Student: The target is a Csn2 family CRISPR-associated protein from Monoglobus pectinilyticus: MMLVHPYITEEIVFNENIINILVIENQPFFAEIISDIYNQTLRLPGRVVLSDDNIPIEIHKHMKLLTQIVPFDINERTLTSKFYSALKNIAVDEEHYYNTQEMIAKIKQYIFNLYDSFDYDLTIEDDIDISNLLKLFGLKFNEECLSISEKIIEHMLAVTEFEGEKIFVFVNLKSYIPEAELEALYKTAIHHKLKLLLIESTDRALLKHEKKLVIDNDLCEI

The starting design is a 63-residue minibinder: MKKELPPEWLEAIKEYGPDLTPEEIEELKEIGRKFLDKEPESMVILAIHLVQKMRREREAANQ

The predicted pose of the binder on its target:
């Protein structure tokens, strides 16, 4: 699996045990690359190409761009939506369907008991989308007592399970996470076979497991 | 009978590969004929990258 751009000579290859670092010191080009990835994750045009076996694949399906590190939100809307859809499918499967319908019926009876003292002809919706019930209760991944790096790991694991395998693209992550903690994050990511790309505006010391490409302020590749 | 490439392919080759040799352009056209069902701009960007990589490797081997 390989990432290319028409104005970058080198390719970025996503191998096991490698964390890819792309340093772009030129500010306009830094903004352009991030804008391309952002737009292409939204099915909008961009010049970045992700390929598998030399065939282009869809960036909106295979990449996730994570620009906001503080606060880091494990419970990002796309993830929780996919999680609720997975639970909805369980709620209507052979094992759970009867219990789900019985619970809904009990809730409807309770609502009837509440309004029964009024003399109105009222109606209630028959079709209940379980996803809305889950959202109403605020069902979400627990973030309490987690460090930034722990939140990032939990988010990437949940995204992989409920949205599918992604390349996780971070912007200036090294500005938030000390080297020792970042190396621990790399070990955990490699253990779970996660694919990471760190896009950095500042060139920093090479860490274990990293492969770095630097594009300097004059757009020269090192 | 070889199929003709869509105009979008030829426009993308002009934009992203102005320094390609005639031989390299024919390599791109051969690649394009195999992938007519793919989005043209993305496929051209990828194909130009691969052709330019092969050029660099050949030049390095001859020095």
């Amino acid at each position: 699996m390989m990432l290319v751009h028409p104005y970058i000579t080198e390719e970025i290859v996503f191998n096991e045990n490698i964390i890819n670092i792309l340093v772009i010191e030129n500010q306009p080009f830094f903004a352009e690359i991030i804008s391309d990835i952002y737009n292409q994750t939204l099915r909008l045009p961009g010049r970045v190409v992700l390929s598998d076996d030399n065939i282009p694949i869809e960036i909106h399906k295979h990449m996730k761009l994570l620009t906001q590190i503080v606060p880091f939100d494990i419970n990002e809307r796309t993830l929780t939506s996919k999680f609720y859809s997975a639970l909805k499918n369980i709620a209507v499967d052979e094992e759970h369907y009867y219990n789900t319908q019985e619970m809904i019926a009990k809730i409807k009876q309770y609502i009837f008991n509440l309004y029964d003292s009024f003399d109105y002809d009222l109606t209630i919706e028959d079709d209940i989308d379980i996803s809305n019930l889950l959202k109403l209760f605020g069902l979400k991944f627990n973030e309490e007592c987690l460090s930034i790096s722990e939140k990032i790991i939990e988010h990437m694991l949940a995204v992989t399970e409920f949205e599918g395998e992604k390349i996780f693209v971070f912007v200036n992550l090294k500005s938030y996470i000390p080297e020792a903690e970042l190396e621990a994050l790399y070990k955990t990511a490699i253990h779970h076979k996660l694919k990471l790309l760190l896009i950095e505006s500042t060139d920093r010391a090479l860490l274990k497991h990293e492969k770095k490409l630097v594009i300097d302020n004059d757009l020269c590749e090192i | 009978m070889k199929k003709e490439l869509p105009p979008e392919w030829l426009e993308a080759i002009k934009e992203y590969g102005p320094d390609l040799t005639p031989e390299e352009i024919e390599e791109l056209k051969e690649i394009g004929r195999k992938f007519l069902d793919k989005e043209p701009e993305s496929m051209v960007i990828l194909a130009i990258h691969l052709v330019q990589k092969m050029r660099r490797e050949r030049e390095a081997a001859n020095q």

How does it sit on the target?

Tutor: The structures here are computed, and every effect on binding reflects a calculated rating of the interface rather than a measurement. The binder leans mainly on helix 3. Its S42, M43, I45, L46 and L50 cover a largely nonpolar patch around target P6, V49, I55 and P56, bordered by S51 and N54. Binder H49 rests on target V4 and hydrogen-bonds to target E11, which also forms a salt bridge with binder K53. Binder R56 meets target T9. From helix 1, Y16 lies against target P6 and R47, hydrogen-bonding to the arginine, while binder E15 pairs with its charge.

Student: What happens with L20->F, D37->G and H49->Q in the binder?

Tutor: That mutant scores far below the start. Only H49 had a steady contact, and glutamine may replace its ring poorly against target V4 and E11. No reliable pose emerges, however, and the loop mutations could also matter.

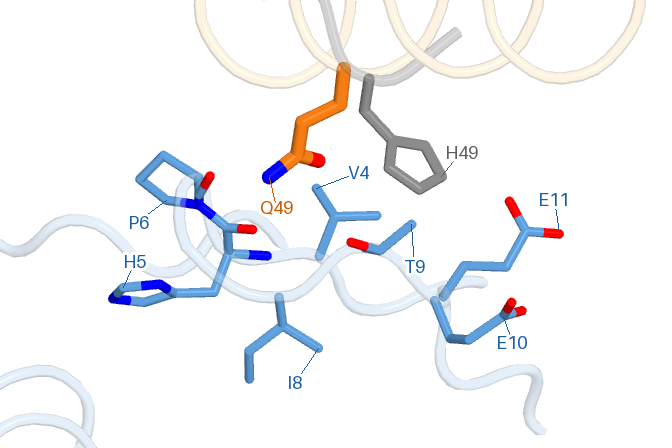
H49->Q is laid onto the earlier pose near target V4 and E11, with the old side chain gray, the new one orange and target residues blue. Here and below, any dashes link polar atoms that lie close in one sampled model; some don't hold up in repeat predictions, and the text doesn't count them.

Student: And D37->G with R56->K?

Tutor: Predicted affinity decreases sharply, and the binder's placement becomes uncertain. Lysine keeps the charge but lacks arginine's broad tip, which may suit target T9. Alternatively, glycine could loosen the binder loop, although D37 had no lasting target contact.

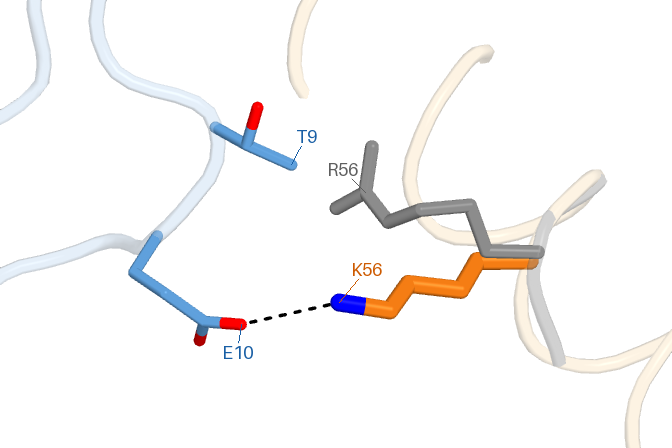
R56->K is shown beside target T9 and E10.

Student: How about L10->E, T21->S and P40->A?

Tutor: It ranks much worse, with no trustworthy pose. None of these binder residues steadily touched the target, so the contacts don't explain it.

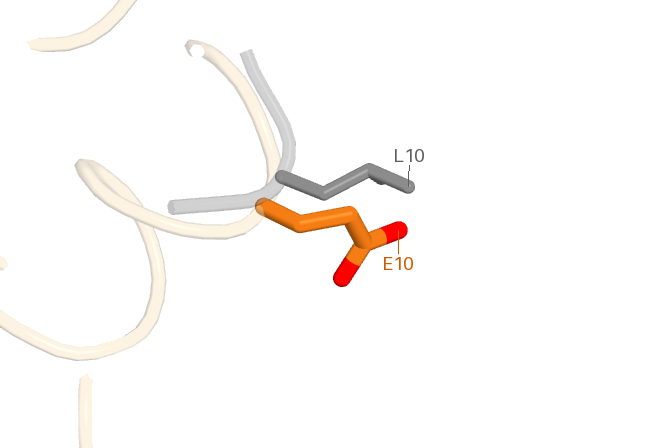
L10->E is shown with no target residue close enough to draw.

Student: What do M43->F and H49->N do?

Tutor: The mutant is predicted to bind far worse, and its new contacts are uncertain. Phenylalanine may fit less easily on target P56 than flexible methionine, and asparagine may be too short to span target V4 and E11.

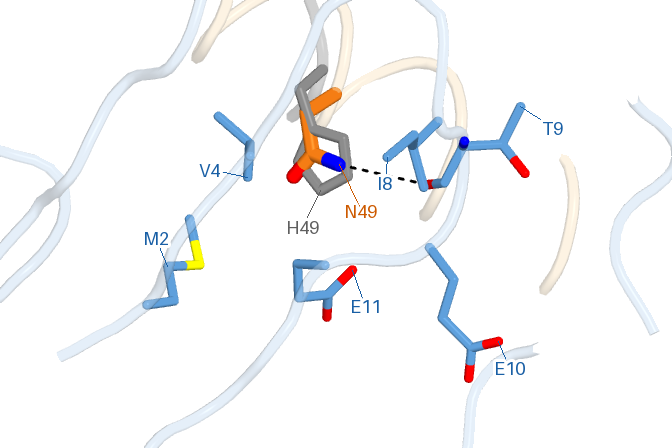
H49->N appears near target M2, V4 and E11.

Student: And Y16->V with R56->N?

Tutor: This scores well below the start, without a dependable pose. Both side chains shrink, plausibly giving up packing on target P6 and R47 for the tyrosine and on target T9 for the arginine.

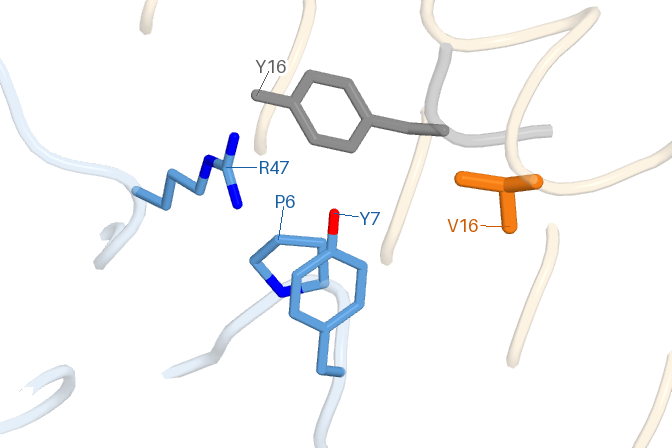
Y16->V is overlaid on the earlier pose beside target P6, Y7 and R47.

Student: What about S42->P alone?

Tutor: Predicted affinity increases, and this becomes the working design. Proline touches target V49 and P56 as serine did, and binder F35 now settles against target I55. A nonpolar ring probably suits this patch better than a hydroxyl, and proline is often tolerated in a helix's first turn, where this one sits.

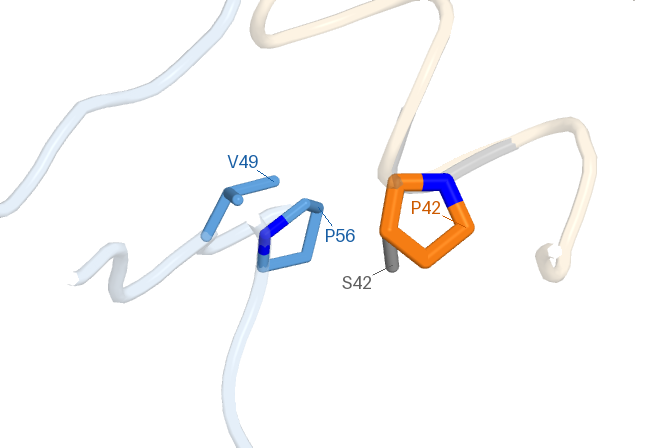
S42->P is shown against target V49 and P56.

Student: What if F35->H and K38->Q are added?

Tutor: The mutant ranks better, so both join the working design. In this binder loop, H35 only grazes target I55, where phenylalanine packed. Q38 brushes target I55 and P56, whereas lysine brushed just I55. Binder Y16 also loses its hydrogen bond to target R47. These contacts don't readily explain the gain, and neither mutation can be credited alone.

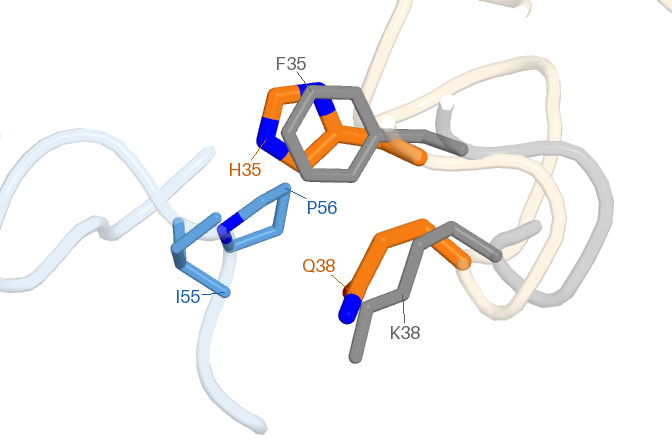
F35->H and K38->Q appear beside target I55 and P56.

Student: How do W9->F, Q38->G and P42->S fare?

Tutor: They score far below the working design. Binder S42 still meets target V49 and P56, G38 loses the light loop contacts, and position 9 stays off the interface. Losing proline probably contributes, given its earlier benefit. Binder Y16 regains its hydrogen bond to target R47, evidently without compensating.

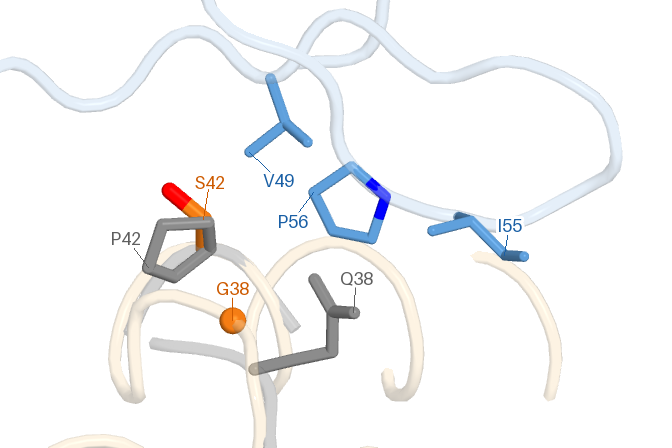
P42->S and Q38->G are shown with target V49, I55 and P56.

Student: And Y16->Q with M43->D?

Tutor: Predicted affinity decreases greatly, leaving no clear pose. Glutamine removes the ring that lay on target P6 and R47, and aspartate puts a charge where methionine covered target P56. Either could spoil nonpolar packing.

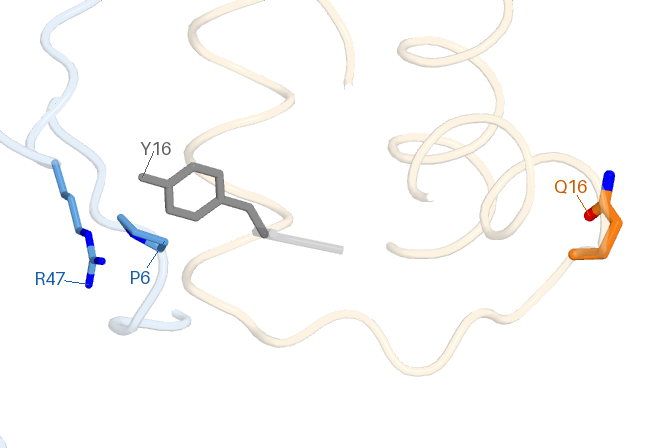
Y16->Q is placed on the earlier pose near target P6 and R47.

Student: What comes of P42->W, H49->K and R56->K?

Tutor: The mutant ranks far worse and cannot be placed reliably. Tryptophan may crowd target V49 and P56. The lysines might seem suited to the acidic region around target E11, but may not reproduce the packing on target V4 and T9.

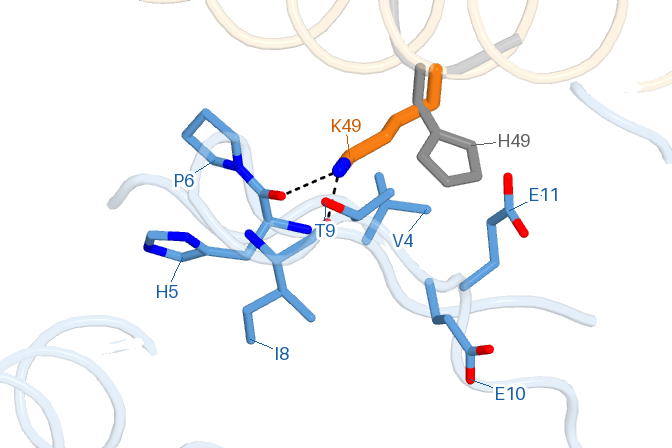
H49->K is shown near target V4, T9 and E11.

Student: What about W9->F, G32->A and P42->S?

Tutor: It is predicted to bind much worse, with its position unresolved. Binder W9 and G32 had no steady target contact, so removing proline from target V49 and P56 is again a suspect. Both reversions to serine come with W9->F, though, which might disturb the binder's fold.

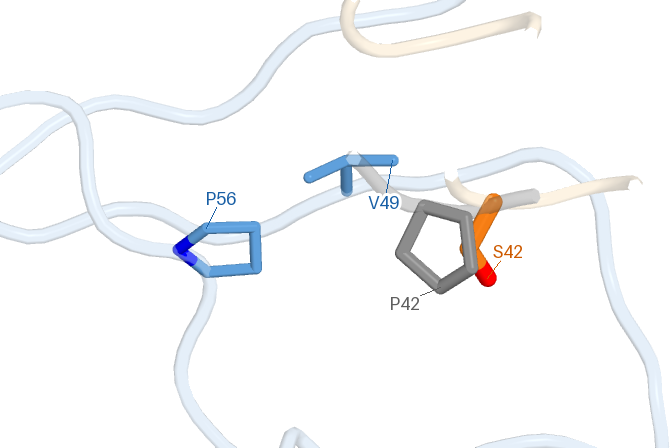
P42->S appears next to target V49 and P56.

Student: And L46->V with H49->W?

Tutor: That pair scores far below the working design and yields no convincing pose. Binder L46 nestled among target S51, N54, I55 and P56, and valine is shorter and less suited to helices. Tryptophan may be too bulky for histidine's place by target V4 and E11.

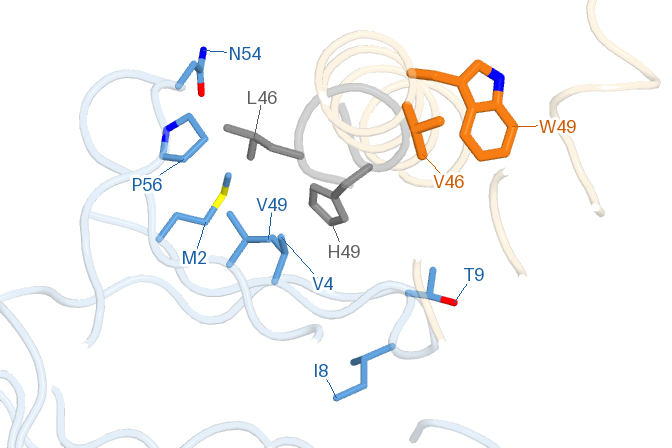
L46->V and H49->W are overlaid on the earlier pose near target V4, V49, N54 and P56.

Student: How about P7->K, E39->P and I48->V?

Tutor: The ranking is about the same, so they aren't kept. These binder positions make no steady target contact before or after.

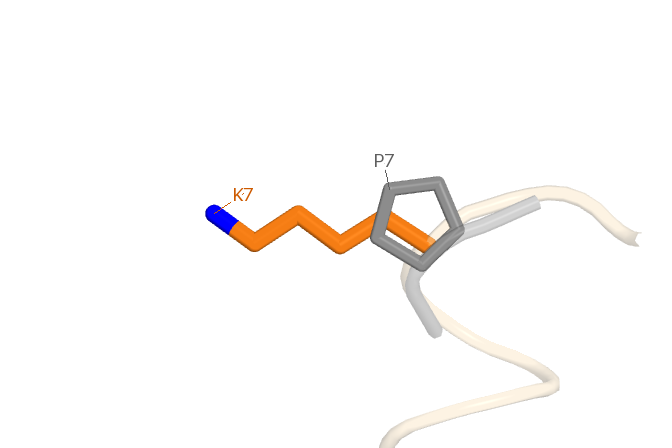
P7->K is shown with no target residue within drawing range.

Student: What do L28->V, E30->D and M54->R do?

Tutor: The mutant scores above the working design and replaces it. Binder positions 28 and 30 lie in helix 2, and 54 in helix 3. None steadily touches the target in either form, so the contacts leave this gain unexplained.

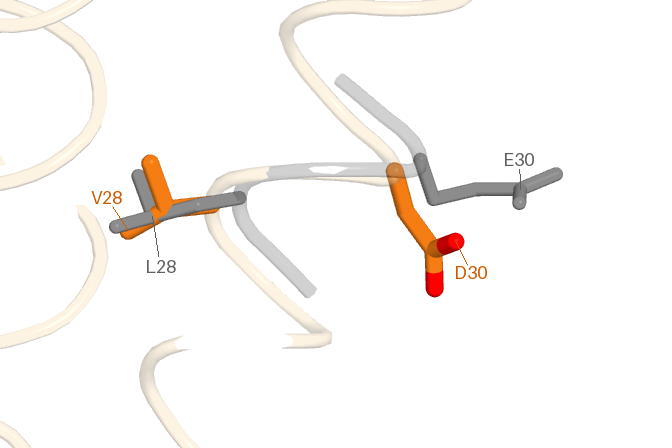
L28->V and E30->D are shown without any nearby target residue.

Student: And I25->L?

Tutor: Predicted affinity is essentially unchanged, and the working design keeps I25. This conservative swap in helix 2 neither makes nor breaks a steady target contact.

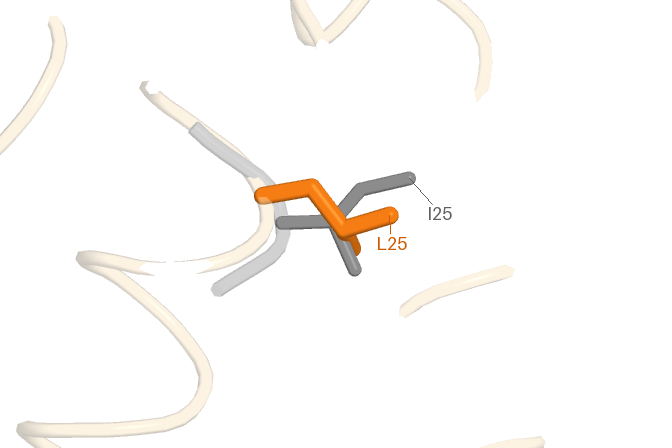
I25->L appears with no target residue near enough to draw.

Student: Which design is best overall?

Tutor: The one carrying S42->P, F35->H, K38->Q, L28->V, E30->D and M54->R: MKKELPPEWLEAIKEYGPDLTPEEIEEVKDIGRKHLDQEPEPMVILAIHLVQKRRREREAANQ

It ranks far better than the start, with a confidently predicted interface. Binder H35 now rests on target I55, and binder R56 hydrogen-bonds to the backbone of target T9.

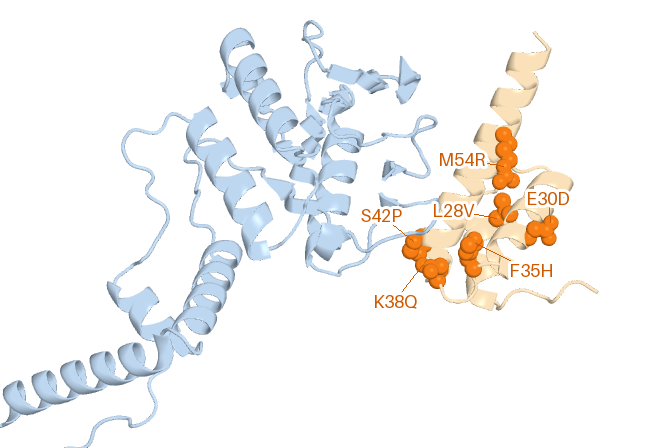
The final complex shows the target in pale blue and the binder in pale orange, with side chains that differ from the start as orange spheres.

Student: So what does this target want from a binder?

Tutor: The predictions favor a nonpolar helix face over target P6, V49, I55 and P56, built from binder P42, M43, I45 and L46, with L50 on target N54 and aromatic Y16 on target P6 and R47. Proline at 42 has the clearest support, as the only gain isolated to one mutation. Alongside, they favor binder H49 on target V4 and E11, positive K53 paired with target E11, and arginine at 56 reaching target T9.

They disfavor mutants that replace binder H49, shorten Y16, L46 or R56, put serine or tryptophan at 42, or put aspartate or phenylalanine at 43, although those mutations came in groups and individual blame is mostly uncertain. Positions away from the interface also deserve care, since changes there can move predicted affinity either way.